Fitting a minibinder to a TnsA endonuclease domain

A protein surface that mixes hydrocarbon with charge poses a chemical problem. Nonpolar side chains gain from being covered, while charged and polar groups pay for losing water unless they find a new partner. The site considered here, on a TnsA endonuclease N-terminal domain-containing protein from Bacillaceae, is such a mixture, spread over helices, loops and strands. All structures and binding effects described below come from computation, not from experiment.

Target sequence: MAKRNRGTTKKKIEKWTLEGRGQGVGEDYKPWLTIQDVPSEGITPRHKGWKTGRIHHLMSQLELHYLYELEWSQAVIDIREQYPLLPLERTIEIAESLGIKHPNDPKTQEPIVMTTDFMIQQSPPAMISYLQGK

Starting minibinder: NRRRRYKKLIKIIKRLIRKFKRRRRRNRDDDELVERLEEIIRFLQNQLIIVQYVKEDHGEPVYISPEIILRSIRSFIRRALQ

The starting binder meets the target mainly through its second helix. Binder Ile49 lies against target Thr91, Ile94, Ala95, Ile100 and Met114, and binder Ile50 against target Leu85, Met114 and Leu131. Binder Gln52 and Tyr53 touch target Ile94, while binder Glu56 and Asp57 form salt bridges with target Arg90. Every mutation is made in the binder, and each design is compared with the baseline, the best design up to that point.

Tyr53→Asp/Ile69→Val is predicted to destabilize the complex. The tyrosine lies across target Leu85, Leu86, Arg90, Thr91 and Ile94 and hydrogen-bonds to the Leu86 backbone. Aspartate gains a salt bridge to Arg90 but gives up Leu86, while the shorter Val69, in the third helix, loses target Leu62. The binder also shifts. The new charge pair may not repay these losses, though the two mutations cannot be judged separately.

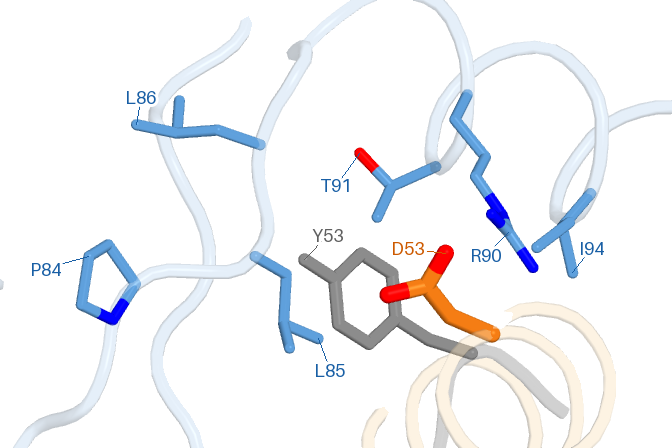
Tyr53→Asp beside target Leu85, Leu86, Arg90 and Ile94, with the old side chain in gray, the new one in orange and target residues in blue. Each close-up shows one of several predicted models, with close polar atoms joined by dashes; some don't hold up in repeat predictions, and the text doesn't count them.

Glu39→Met/Gln52→Phe is expected to be a much weaker binder. Both positions are in the second helix, where Glu39 has no lasting contact and Gln52 rests on target Ile94. The variant cannot be placed on the target with confidence, so its contacts are unknown. A rigid ring at 52 may be hard to accommodate, but that is an inference.

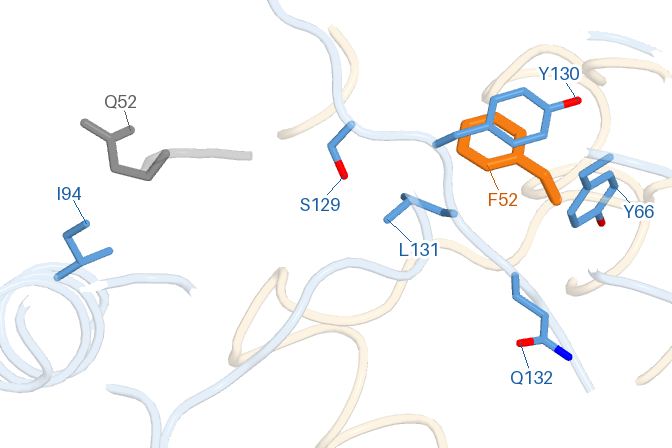
Gln52→Phe near target Ile94 and Leu131, with the variant overlaid on the earlier pose.

Asn46→Tyr/Ile50→Leu comes out behind in the prediction. Asn46 touches target Met114, and the tyrosine extends this to Pro103 and Thr115, with a hydrogen bond to the Thr115 backbone. One helical turn along, Leu50 keeps target Leu85 but exchanges Met114 and Leu131 for Thr116. The binder moves, so the added contacts perhaps come at the expense of the helix's overall fit.

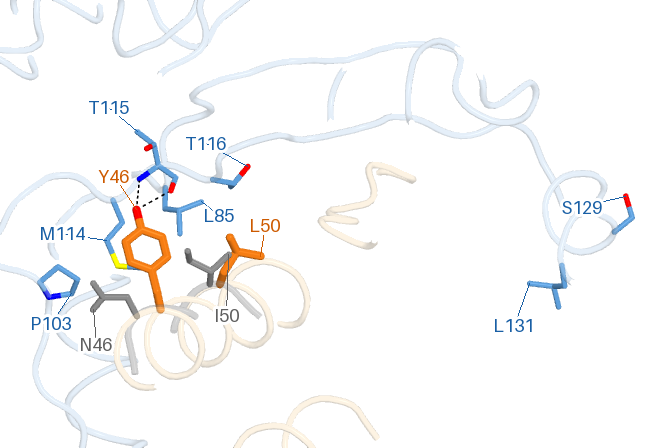
Asn46→Tyr/Ile50→Leu among target Leu85, Pro103, Met114, Thr115 and Thr116.

Phe43→Tyr/Ile64→Glu is predicted to be harmless, with no real gain. Neither original residue holds a steady contact. Tyr43, in the second helix, reaches target Gly133, and Glu64, in the loop that follows, just grazes target Tyr130. Such marginal contacts near the end of the target chain probably bury little surface.

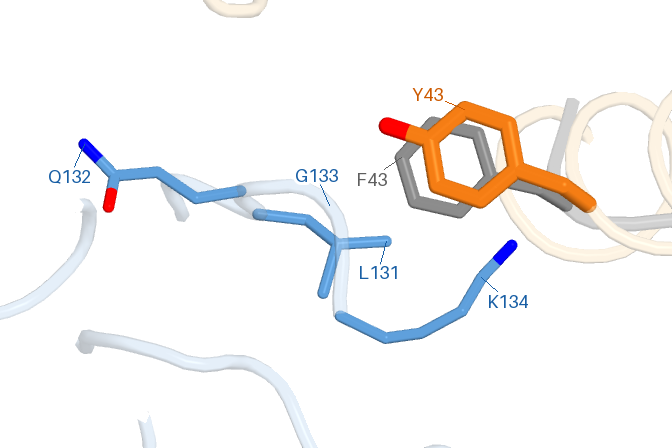
Phe43→Tyr near target Gln132, Gly133 and Lys134.

With Asp57→Glu/Ile64→Tyr, predicted affinity stays about the same. The longer acid at 57 preserves the salt bridge to target Arg90, which suggests that side-chain length is not critical there. Tyr64 finds target Asp117 and Phe118 as the binder shifts, without net benefit.

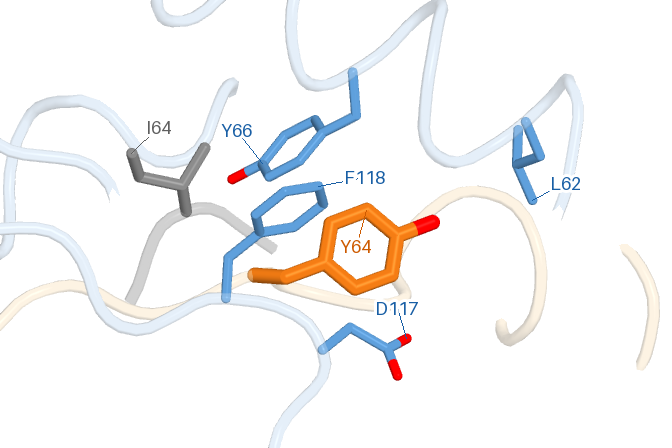
Ile64→Tyr by target Asp117 and Phe118, with the old binder overlaid on the new pose.

Val62→Tyr/Pro66→Lys comes out level in the prediction. Loop residue Val62 only brushes target Ile128, whereas the tyrosine lies on target strand residues Met119 and Gln121. Lys66, replacing an unengaged proline in the third helix, pairs with target Asp117. In the altered pose, binder Tyr63 also forms a backbone hydrogen bond with target Ile120. The contacts do not explain why none of this brings a gain.

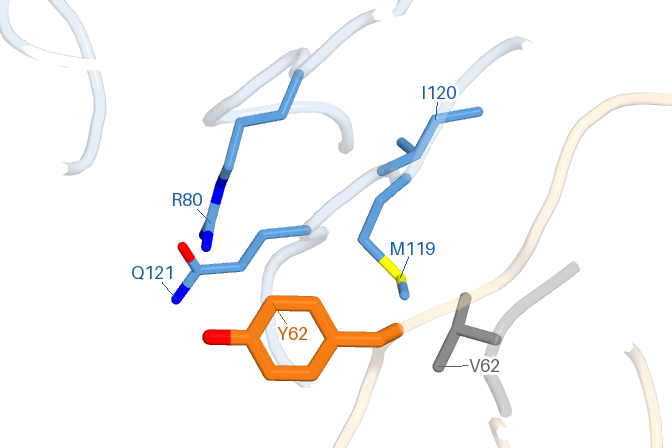
Val62→Tyr by target Met119, Ile120 and Gln121, with the old binder overlaid on the new pose.

Tyr6→Val/Ile69→Leu is expected to leave affinity essentially unchanged. Position 6, in the first helix, has no steady target contact with either side chain. Leu69 loses the isoleucine's contact with target Leu62, so that contact appears dispensable.

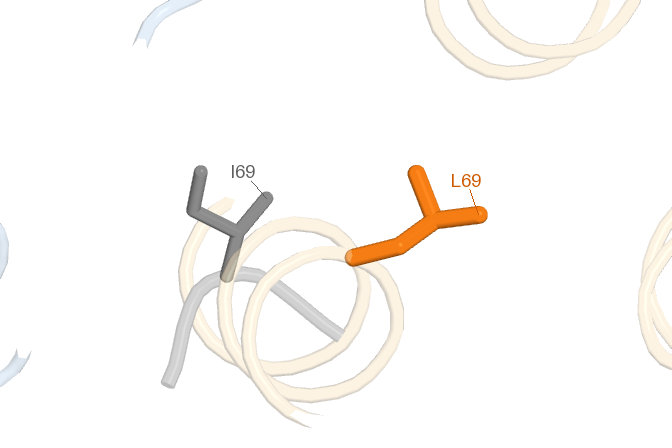
Ile69→Leu, with the old binder overlaid on the new pose and no target residue near enough to draw.

Glu56→Asp/Ile69→Val is predicted to be neutral. The shorter acid still pairs with target Arg90 but no longer touches Ile94, and binder Tyr53 slips off target Thr91 as the pose changes. Val69 keeps target Leu62 this time. Its tolerance here suggests that Asp53 was the more costly mutation in the first design.

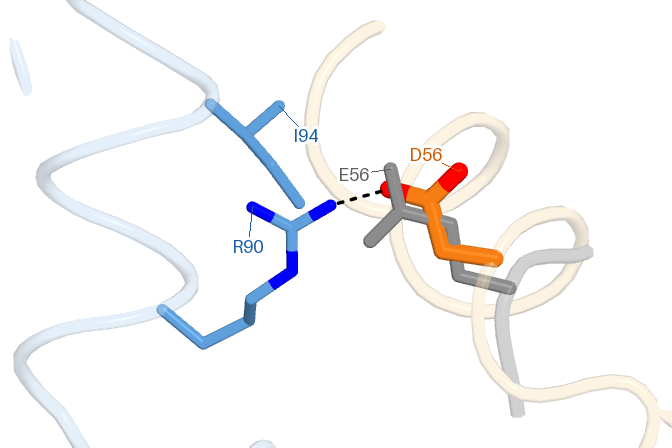
Glu56→Asp beside target Arg90 and Ile94.

Pro61→Trp/Tyr63→Ala is expected to bind about as well as the baseline. Both original loop residues make only glancing contacts around target Ile128. After the binder shifts, the tryptophan covers target Arg80, Met119, Ile120 and Gln121, Ala63 meets target Thr116, and binder Val62 bonds to the backbone of target Ile120. The strand is evidently within the loop's reach, but covering it this way yields no computed advantage.

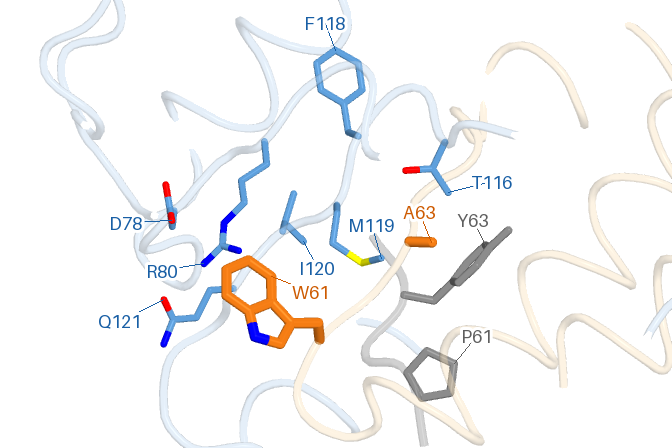
Pro61→Trp/Tyr63→Ala near target Arg80, Thr116, Met119 and Gln121, with the old binder overlaid on the new pose.

Gln52→Tyr/Tyr53→Val is predicted to be very harmful. Both original residues touch target Ile94, and the valine also removes the hydroxyl available to the target Leu86 backbone. No reliable pose emerges. This is another setback involving a ring at 52, although the change next door may contribute.

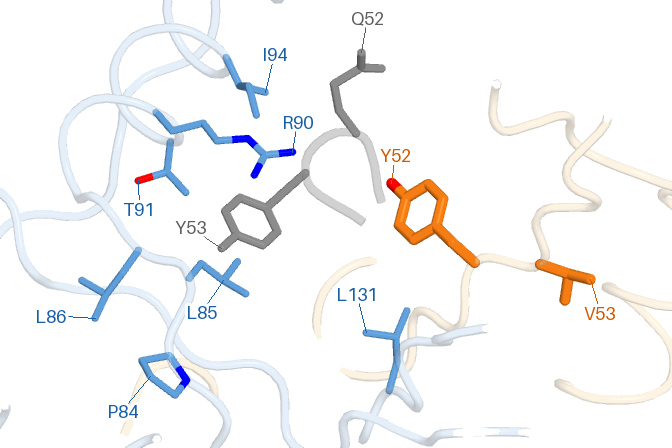
Gln52→Tyr/Tyr53→Val near target Leu86, Arg90 and Ile94, with the variant overlaid on the earlier pose.

Tyr53→Glu/Val62→Gln is expected to enhance affinity, and it becomes the baseline. Glu53 retains target Leu85, Arg90 and Ile94 but lets go of Leu86 and Thr91. Gln62 replaces valine's faint contact with a backbone hydrogen bond to target Ile120. In the shifted pose, binder Leu48, Pro61 and Tyr63 pick up target Leu98, Met119 and Thr116, respectively. Glutamate has more hydrocarbon than aspartate to lay against this patch, which may help, but it forms no salt bridge, and the gain could also come from the repositioned loop.

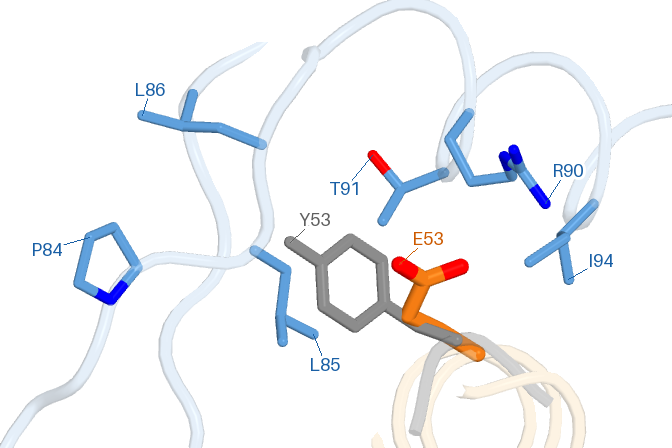
Tyr53→Glu beside target Leu85, Arg90 and Ile94.

Leu48→Ile/Gln52→Thr is predicted to destabilize the complex severely. Residue 48 moves from target Leu98 to Ile100, while Thr52 still touches target Ile94. Although some contacts form elsewhere, binder Ile49 loses target Ile94, Pro61 loses target Met119, and the backbone bond from Gln62 to target Ile120 breaks. Both new side chains branch near the backbone and may seat the helix differently, pulling the loop off the strand.

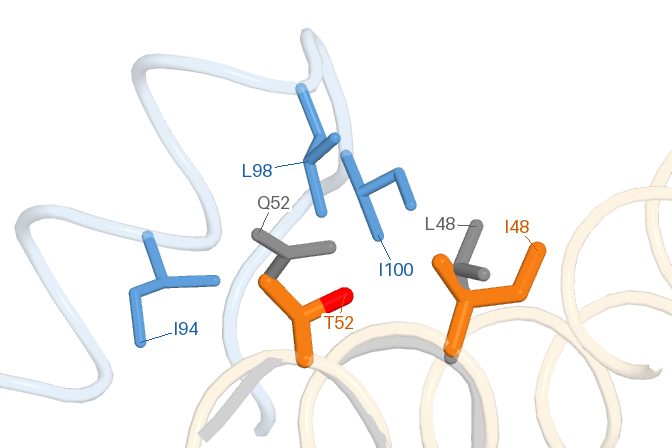
Leu48→Ile/Gln52→Thr against target Ile94, Leu98 and Ile100.

Glu53→Phe/Ser72→Arg is expected to reduce affinity. The ring recovers target Leu86 and Thr91, yet binder Leu48 trades target Leu98 for Ile100, Ile49 loses target Ile100, and Ile64 loses target Phe118. In the third helix, Ser72 skims target Leu62 and Asp117, whereas the arginine finds no steady partner. Better local coverage seems to be offset elsewhere, though either mutation could be responsible.

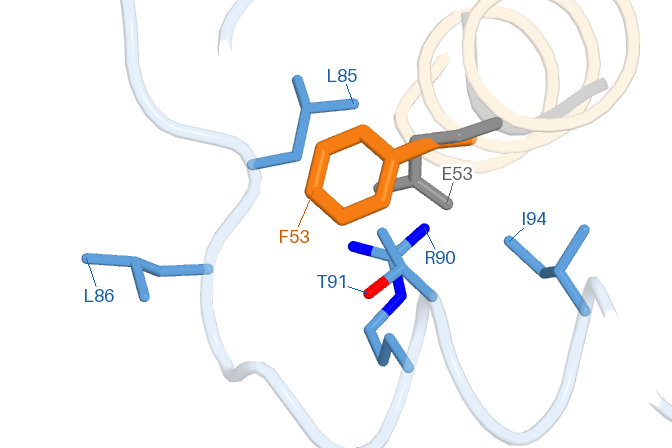
Glu53→Phe among target Leu85, Leu86, Arg90, Thr91 and Ile94.

His58→Phe/Pro61→Asp comes out far ahead in the prediction and is carried forward as the baseline. His58, just past the second helix, has no steady contact, but phenylalanine settles against target Tyr83, Leu85 and Met119, a nonpolar cluster well suited to an aromatic ring. Asp61 gives up proline's contacts with target Arg80 and Met119 and forms a backbone hydrogen bond with Gln122, plausibly helped by the amide hydrogen that proline lacks.

Around these changes, binder Arg2 bonds to target Gln122, Asp57 regains target Arg90, and Gln62 exchanges its bond to target Ile120 for one to Arg80. Binder Ile49 releases target Ile94, and Glu53 releases target Leu85. The two mutations share the credit.

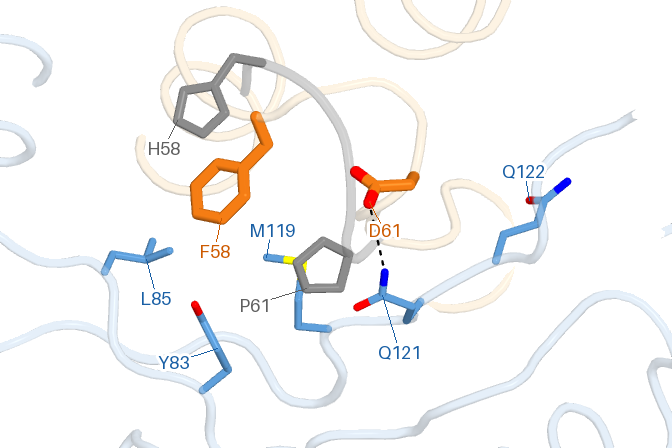
His58→Phe/Pro61→Asp by target Tyr83, Leu85, Met119 and Gln122, with the old binder overlaid on the new pose.

Arg2→Gln/Ile50→Phe is predicted to reduce affinity sharply. Gln2 loses the hydrogen bond to target Gln122. Phe50 keeps target Leu85 and Met114 and adds Thr115, but binder Gln62, Ile64 and Arg71 lose target Arg80, Met119 and Tyr66, respectively. The ring may be too bulky beneath the helix, or the missing arginine may loosen the loop's hold.

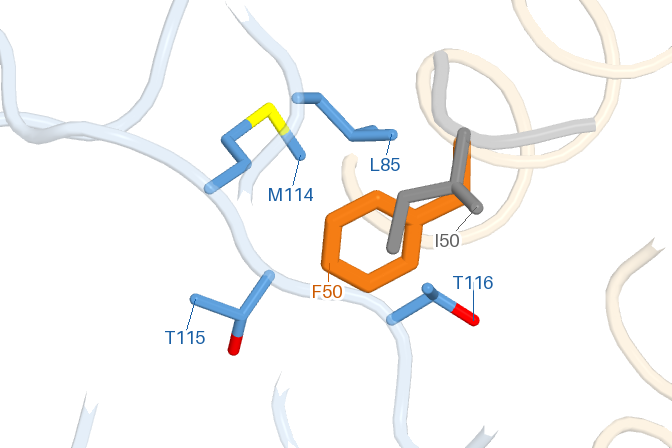
Ile50→Phe against target Leu85, Met114, Thr115 and Thr116.

Ile50→Leu/Glu53→Val makes little difference to predicted affinity, so the baseline stands. Leu50 again swaps target Met114 for Thr116, and Val53 swaps target Arg90 for Thr91 while keeping Ile94. Binder Ile49 regains target Ile94 as Asn46 loses target Met114. Position 53 apparently needs no charge in this setting, and the result casts suspicion on Tyr46 and Tyr52, the earlier partners of these two mutations.

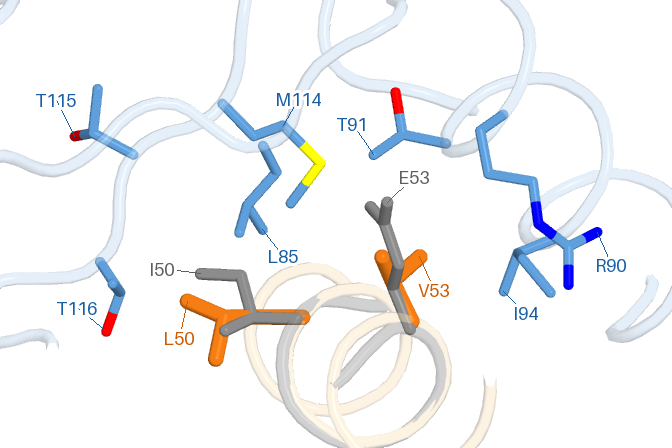
Ile50→Leu/Glu53→Val among target Leu85, Arg90, Thr91, Ile94 and Thr116.

The best design overall carries Tyr53→Glu/His58→Phe/Pro61→Asp/Val62→Gln. It is expected to be a much stronger binder than the starting sequence, and its interface is modelled with confidence.

Final minibinder: NRRRRYKKLIKIIKRLIRKFKRRRRRNRDDDELVERLEEIIRFLQNQLIIVQEVKEDFGEDQYISPEIILRSIRSFIRRALQ

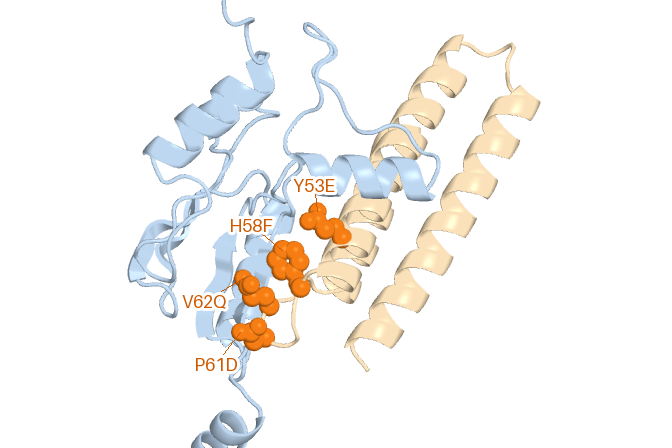
The whole final complex, with the target in pale blue, the binder in pale orange and side chains that differ from the start as orange spheres.

For this target, the predictions favor aliphatic side chains on the binder's second helix: Leu48 against target Leu98, Ile49 against target Thr91, Ala95, Ile100 and Met114, and isoleucine or leucine at 50 against target Leu85. They favor keeping Gln52 on target Ile94, with glutamate or valine at 53. Acids at binder positions 56 and 57 pair with target Arg90, and either length appears acceptable.

Beyond the helix, the predictions favor Phe58 against target Tyr83, Leu85 and Met119, together with a loop whose backbone bonds to the target strand, Asp61 to Gln122 and Tyr63 to Ile120. Binder Gln62 and Arg2 add hydrogen bonds to target Arg80 and Gln122, while binder Ile68 and Arg71 rest on target Tyr66.

The changes to avoid, each seen only alongside another mutation, are replacing Gln52, placing rings at 46 or 50, putting isoleucine at 48, using aspartate or phenylalanine at 53, placing arginine at 72 and removing Arg2. Extra contacts alone often bring no predicted gain, and the favored design is one in which helix and loop engage the target together.